Side-chain requirements of a minibinder against an LTXXQ motif family protein

The target, an LTXXQ motif family protein from Burkholderiaceae or possibly one domain of it, has the sequence: MTVATHDQVDTRISGLHTRLQITAAQEDLWQKVAQVMRDNAGTMDSLRQTRASHANSMSAVDDLKSYGQIADAHADGIRKLTSAFQALYDSMSDVQKKNADLIFQTDHHHSAKKG

The starting design is a 76-residue minibinder with the sequence: SDDDEIEKNPLALFKFAWRVEEALYEREAAGELSQELSDAYFRVYIYKSLFAAGELNEEEIRSFARLLRRTERRLQ

The site is largely helical. The binder's second helix lies across target Tyr67, Ile70 and Ala71 and extends to the charged Asp45, Arg48 and Arg12. Its third helix meets target Leu16, Met37, Ile103 and Phe104, along with His74, Ala75 and Ile78, while its fourth reaches the target loop around Thr106. All structures and outcomes here are computed rather than measured, so each statement about binding is a prediction drawn from a modelled interface.

The first trial mutates binder Trp18 to Tyr and Glu60 to Gln. The tryptophan rests against target Arg48, Arg51, Tyr67 and Ile70, and the glutamate hydrogen-bonds to target Thr106 and His108. The modelled interface improves, and this design becomes the running best. Tyr18 gives up only Arg48, which now forms a salt bridge with binder Glu22, and Gln60 keeps the bond to Thr106. Binder Ile46 also gains contact with target Phe104. The smaller ring may free the arginine to pair with an acid, but neither mutation can be credited alone.

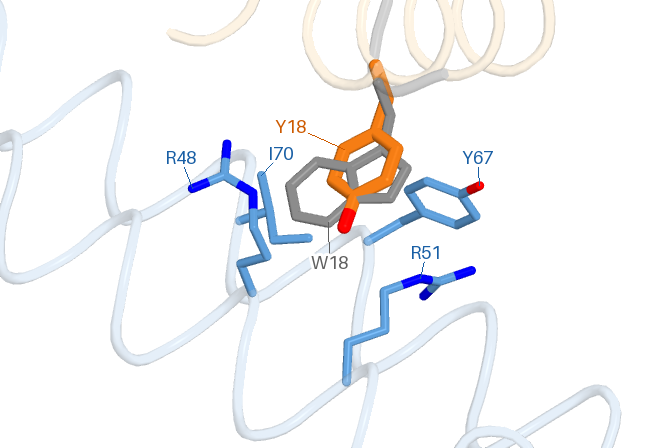
Binder Trp18 to Tyr beside target Arg48, Arg51, Tyr67 and Ile70, with the old side chain gray, the new one orange and target residues blue. Each close-up shows one of several predicted models, with close polar atoms joined by dashes; the text follows the consensus of the predictions, so the two can differ.

The second trial combines Phe14 to Trp with Glu21 to Thr. Phe14 sits on target Tyr67, Ile70 and Ala71, whereas Glu21 only grazes target His74. The pair is predicted to impair binding and is dropped. Trp14 extends to His74, Thr21 has no stable partner, and binder Tyr45 loses its hydrogen bond to target Asn40. The indole may be too bulky for this patch, although the threonine could also be responsible.

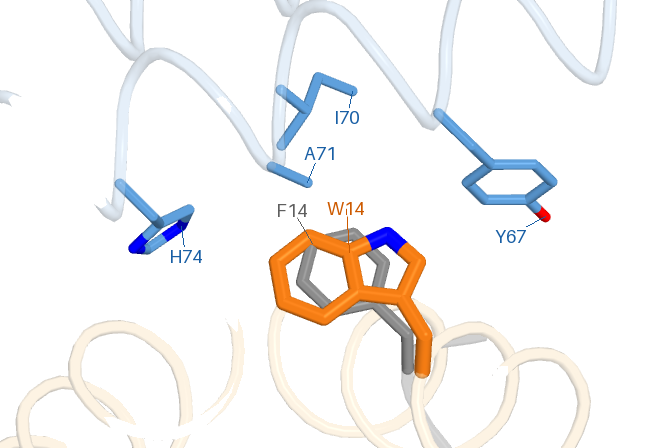
Phe14 to Trp, with target Tyr67, Ile70, Ala71 and His74.

The third trial changes Ile46 to Ala, at a third-helix position that touches target Phe104. The modelled interface deteriorates sharply. Alanine makes no lasting contact, and hydrogen bonds to target Asn40 and Thr106 disappear elsewhere, despite new contacts with Met44 and Arg48. Shortening the side chain probably leaves a gap in the hydrophobic packing.

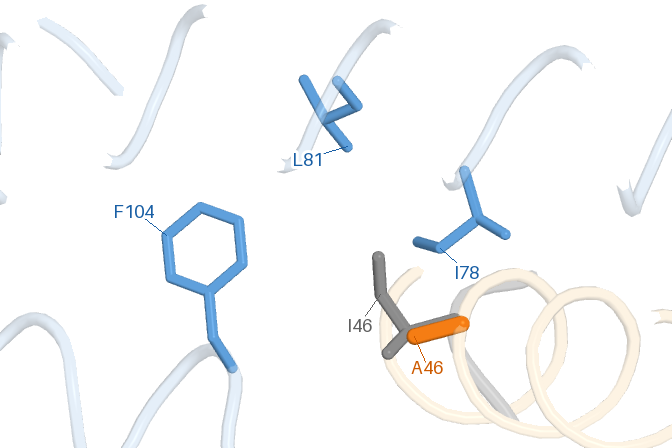
Ile46 to Ala, with target Ile78, Leu81 and Phe104.

In the fourth trial, Asn57 to Ser alters a binder loop residue with no regular partner on the target. Predicted binding is about the same, and the running best stands. Serine is equally unengaged, which suggests that the position matters little to the interface.

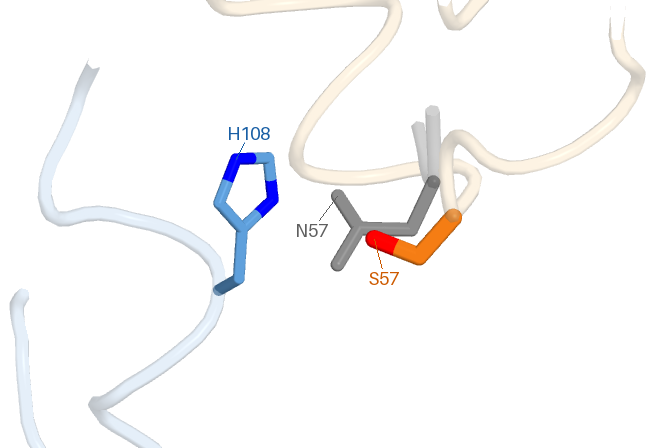
Asn57 to Ser, with target His108.

The fifth trial makes Tyr47 to Asn in the third helix. The tyrosine lies against target Thr106 and hydrogen-bonds to the backbone of Thr106 and Asp107. The mutation is predicted to improve binding and joins the running best. Asn47 still touches Thr106, but those backbone bonds are gone, as are the bonds from binder Tyr45 to target Asn40 and from binder Gln60 to target Thr106. The contacts do not explain the gain.

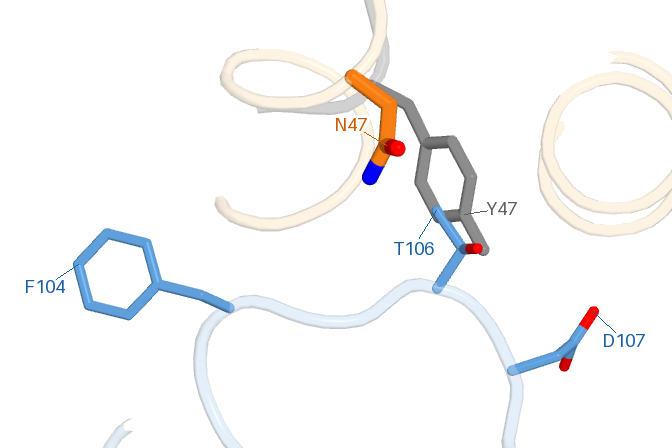
Tyr47 to Asn, with target Phe104, Thr106 and Asp107.

The sixth trial pairs Phe14 to Tyr with Ser49 to Asn. Phe14 occupies the patch around target Tyr67, while Ser49 hydrogen-bonds to target His74 and fits against Ile78. Predicted binding is far poorer, and the binder can no longer be placed reliably on the target. Either larger side chain might crowd a close fit, but there are no trustworthy contacts to check.

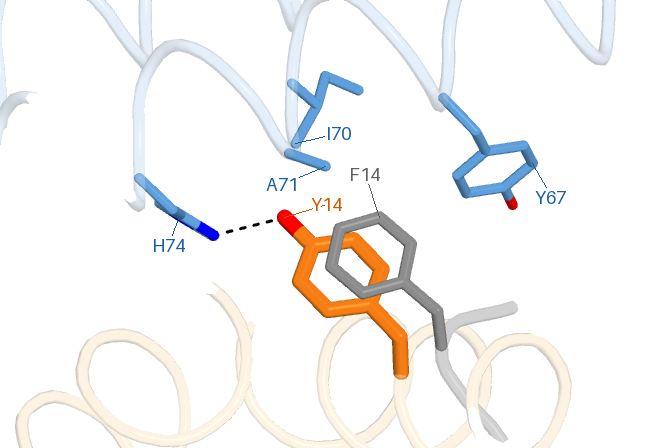
Phe14 to Tyr, with target Tyr67, Ile70, Ala71 and His74.

The seventh trial introduces Ala53 to Trp, where the alanine's methyl group meets target Ala75. The modelled interface deteriorates, even though tryptophan keeps that contact and reaches target Ile78 and Arg79. A small residue probably lets the two helices sit together more comfortably, so touching more of the target need not help.

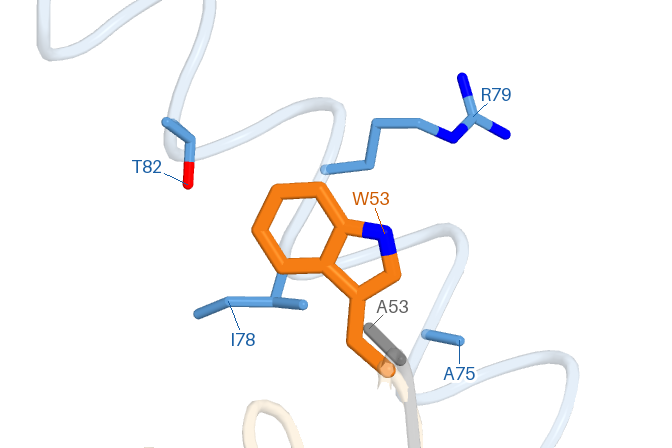
Ala53 to Trp, with target Ala75, Ile78, Arg79 and Thr82.

The eighth trial makes Glu28 to Ala and Tyr45 to Ala. The glutamate touches target Gln8 and forms a salt bridge with Arg12, and the tyrosine leans on target His74. Together they are predicted to impair binding severely. Ala28 stays against Gln8 without the salt bridge, and Ala45 loses hold of the target. Both a charge pair and aromatic packing are removed, and this trial cannot apportion the cost.

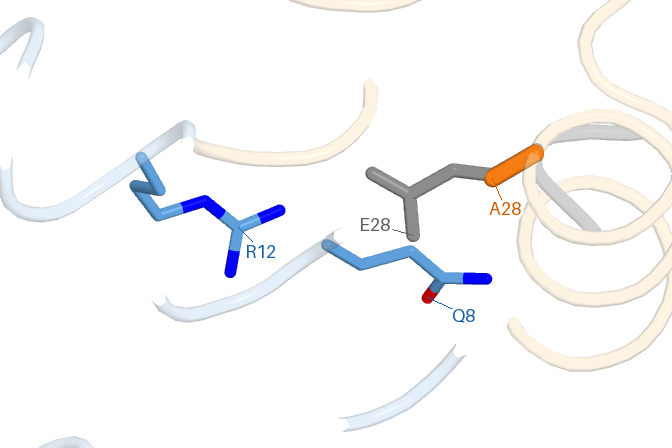
Glu28 to Ala, with target Gln8 and Arg12.

In the ninth trial, Phe14 to Glu replaces the ring that covers target Tyr67, Ile70 and Ala71. A large deterioration of the modelled interface follows. Glutamate only brushes Tyr67 and Ala71, and binder Glu22 loses its salt bridge to target Arg48. The likely cause is that a carboxylate, which is costly to strip of water, cannot replace a nonpolar ring on this hydrophobic surface.

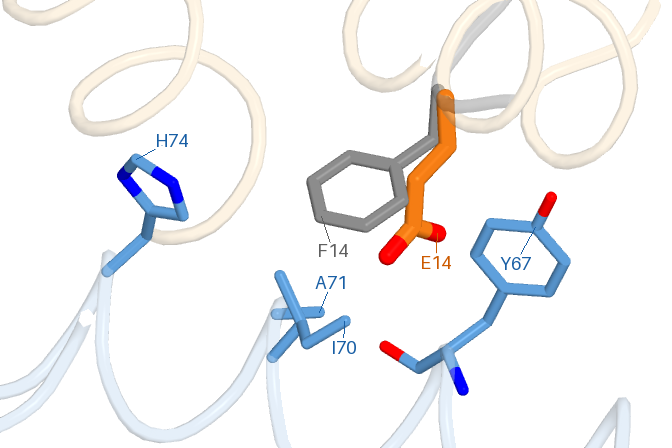
Phe14 to Glu, with target Tyr67, Ile70, Ala71 and His74.

The tenth trial combines Phe42 to Tyr with Ser49 to Asn. Phe42 nestles among target Leu16, Ile103 and Phe104, and Ser49 lies against target His74 and Ile78. Predicted binding falls steeply, with no dependable arrangement of the complex. Asn49 is shared with the sixth trial and is therefore a suspect, but it is never tested alone, and burying a hydroxyl at position 42 could also be costly.

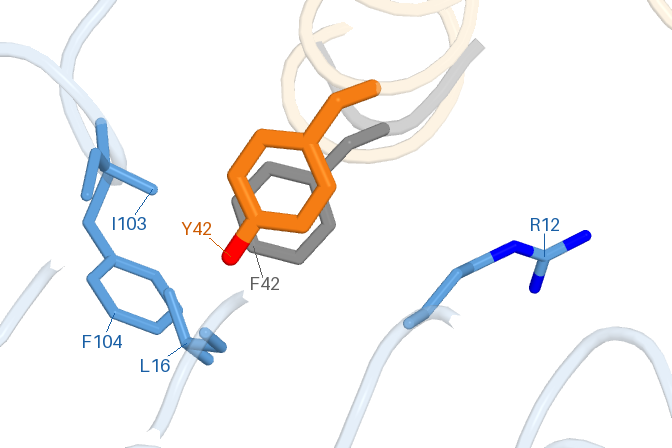
Phe42 to Tyr, with target Arg12, Leu16, Ile103 and Phe104.

The eleventh trial changes binder Arg70 to Lys in the fourth helix, where the arginine forms a salt bridge with target Asp107. The modelled interface is about as good as before, and arginine stays. Lysine makes no persistent contact, so this bridge seems to contribute little.

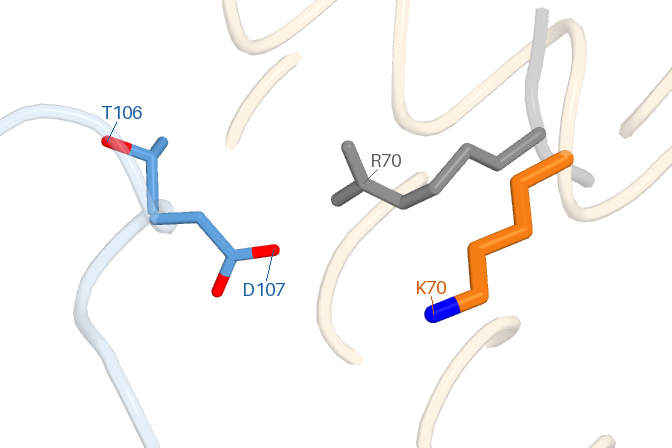
Arg70 to Lys, with target Thr106 and Asp107.

The twelfth trial makes Glu28 to Asn, replacing the partner of target Gln8 and Arg12. Predicted binding holds level, and the mutation is not kept. Asparagine hydrogen-bonds to Gln8 and gives up the salt bridge, while binder Phe42 gains contact with Arg12. The charge thus appears dispensable, which points tentatively to Tyr45 as the greater loss in the eighth trial.

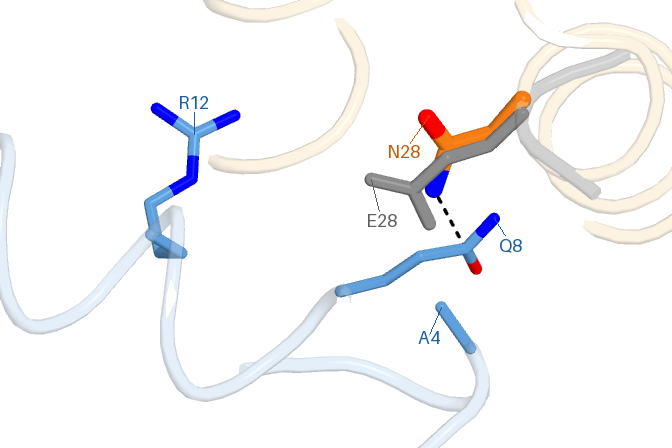
Glu28 to Asn, with target Ala4, Gln8 and Arg12.

The thirteenth trial mutates Ile46 to Tyr, again at the contact with target Phe104. This is predicted to impair binding. Tyrosine touches both Phe104 and target Ile78, but binder Glu22 parts from target Arg48, perhaps because the larger ring shifts the binder. Taken with the alanine result, this suggests a space suited to a medium-sized hydrophobic side chain.

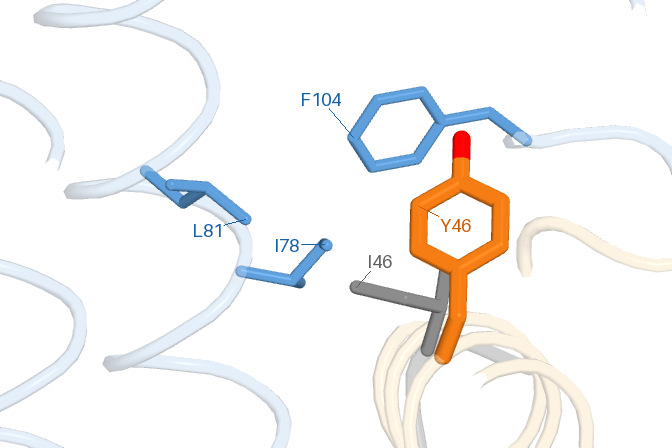
Ile46 to Tyr, with target Ile78, Leu81 and Phe104.

The fourteenth trial joins Lys15 to Trp with Tyr45 to His. The lysine runs along target Tyr67 and forms a salt bridge with Asp63, and the tyrosine contacts target His74. The modelled interface deteriorates greatly. Trp15 meets target Arg51 and Tyr67 but cannot pair with Asp63, His45 trades His74 for target Met44, and binder Tyr18 leaves Tyr67. Either mutation could be responsible, though the result again fits a need for Tyr45.

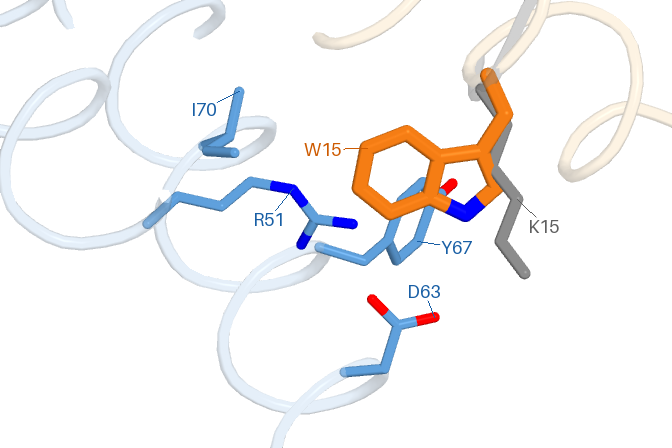
Lys15 to Trp, with target Arg51, Asp63, Tyr67 and Ile70.

The fifteenth trial makes Leu11 to Arg and Ala53 to Pro. The leucine has only a glancing contact with target Leu64, and the alanine faces target Ala75. Binding is predicted to be much weaker, and no reliable placement emerges. Proline may distort the third helix, since it cannot donate a backbone hydrogen bond, but an effect of the arginine cannot be excluded.

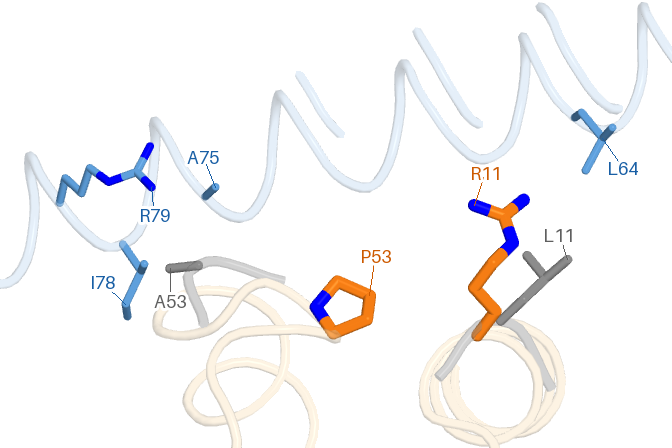
Ala53 to Pro and Leu11 to Arg, laid onto the earlier design's pose, with target Leu64, Ala75, Ile78 and Arg79.

The sixteenth trial pairs binder Lys48 to Phe with Leu56 to Met. The lysine touches and hydrogen-bonds to target His74, whereas the leucine, in a loop, has no settled contact. There is little change in predicted binding, so neither is retained. Phe48 lies against His74, and Met56 remains free. Binder Glu21 now hydrogen-bonds to His74 and takes over the target Arg48 salt bridge from Glu22, while binder Tyr18 gains contact with that arginine. These exchanges may roughly cancel.

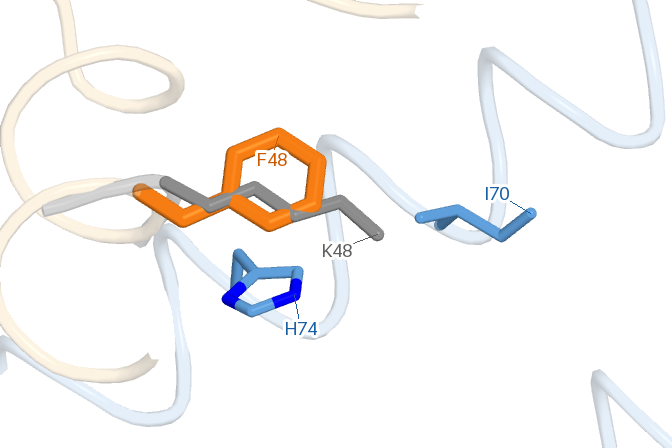
Lys48 to Phe, with target Ile70 and His74.

The seventeenth trial introduces Leu50 to Lys and Ala52 to Leu, at positions touching target Ile78 and Ala71 respectively. The pair is predicted to impair binding heavily, leaving the binder's position uncertain. A charge beside a hydrophobic residue and extra bulk at a close helix contact are both plausible causes.

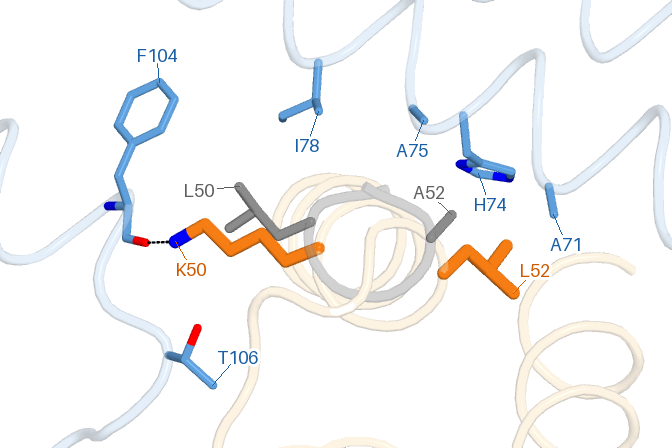
Ala52 to Leu and Leu50 to Lys, with target Ala71, His74, Ala75, Ile78, Phe104 and Thr106.

The eighteenth trial combines Ser38 to Ala with Lys48 to Phe. The serine has no consistent target contact, and the lysine bonds to target His74. The modelled interface improves, and both mutations enter the running best. Ala38 settles against target Thr11 and Arg12, while Phe48 rests on His74 amid the same rearrangement as in the sixteenth trial. That comparison suggests that alanine supplies the gain, perhaps through added packing and its preference for helices, although it may depend on Phe48 being present.

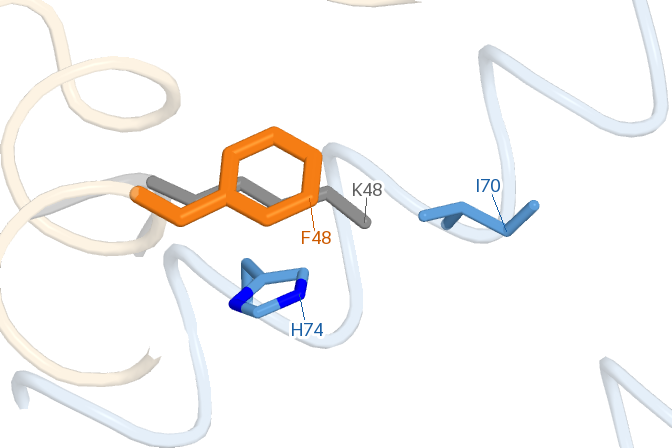
Lys48 to Phe, shown beside target Ile70 and His74.

This design is the best overall, and its predicted binding is far better than that of the start. It carries Trp18 to Tyr, Ser38 to Ala, Tyr47 to Asn, Lys48 to Phe and Glu60 to Gln. Its interface is modelled with confidence and includes hydrogen bonds from binder Tyr45 to target Asn40 and from binder Asn47 to target Thr106.

Its sequence is: SDDDEIEKNPLALFKFAYRVEEALYEREAAGELSQELADAYFRVYINFSLFAAGELNEEQIRSFARLLRRTERRLQ

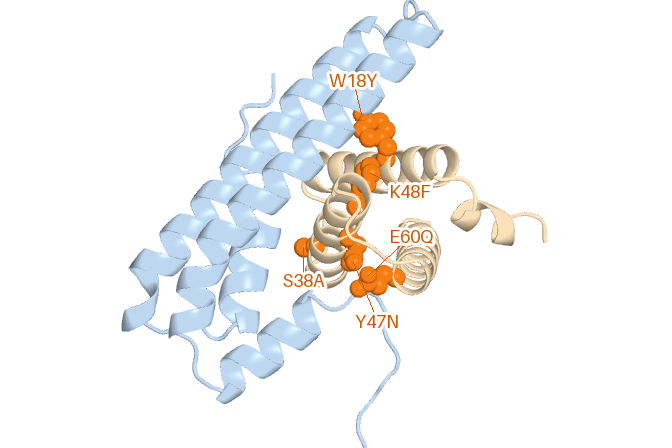
The whole final complex, with the target pale blue, the binder pale orange and side chains that differ from the start as orange spheres.

The predictions favor a binder whose second and third helices present closely fitted nonpolar side chains. The clearest cases are Phe14 on target Tyr67, Ile70 and Ala71, a medium-sized Ile46 against target Phe104, and a small Ala53 opposite target Ala75. Paired mutations give less direct support for keeping Phe42 in its hydrophobic pocket, Tyr45 and a small polar Ser49 at target His74, and Ala52 at target Ala71. Around this core, the models favor binder Asn47 beside the target loop and, in the combinations tested, Tyr18 and Ala38. The salt bridges from binder Glu28 and Arg70 each appear expendable. The changes to avoid, on these predictions, are an acid at position 14, a cavity at 46, large rings at 46 or 53 and, less certainly, asparagine at 49 or proline in the third helix.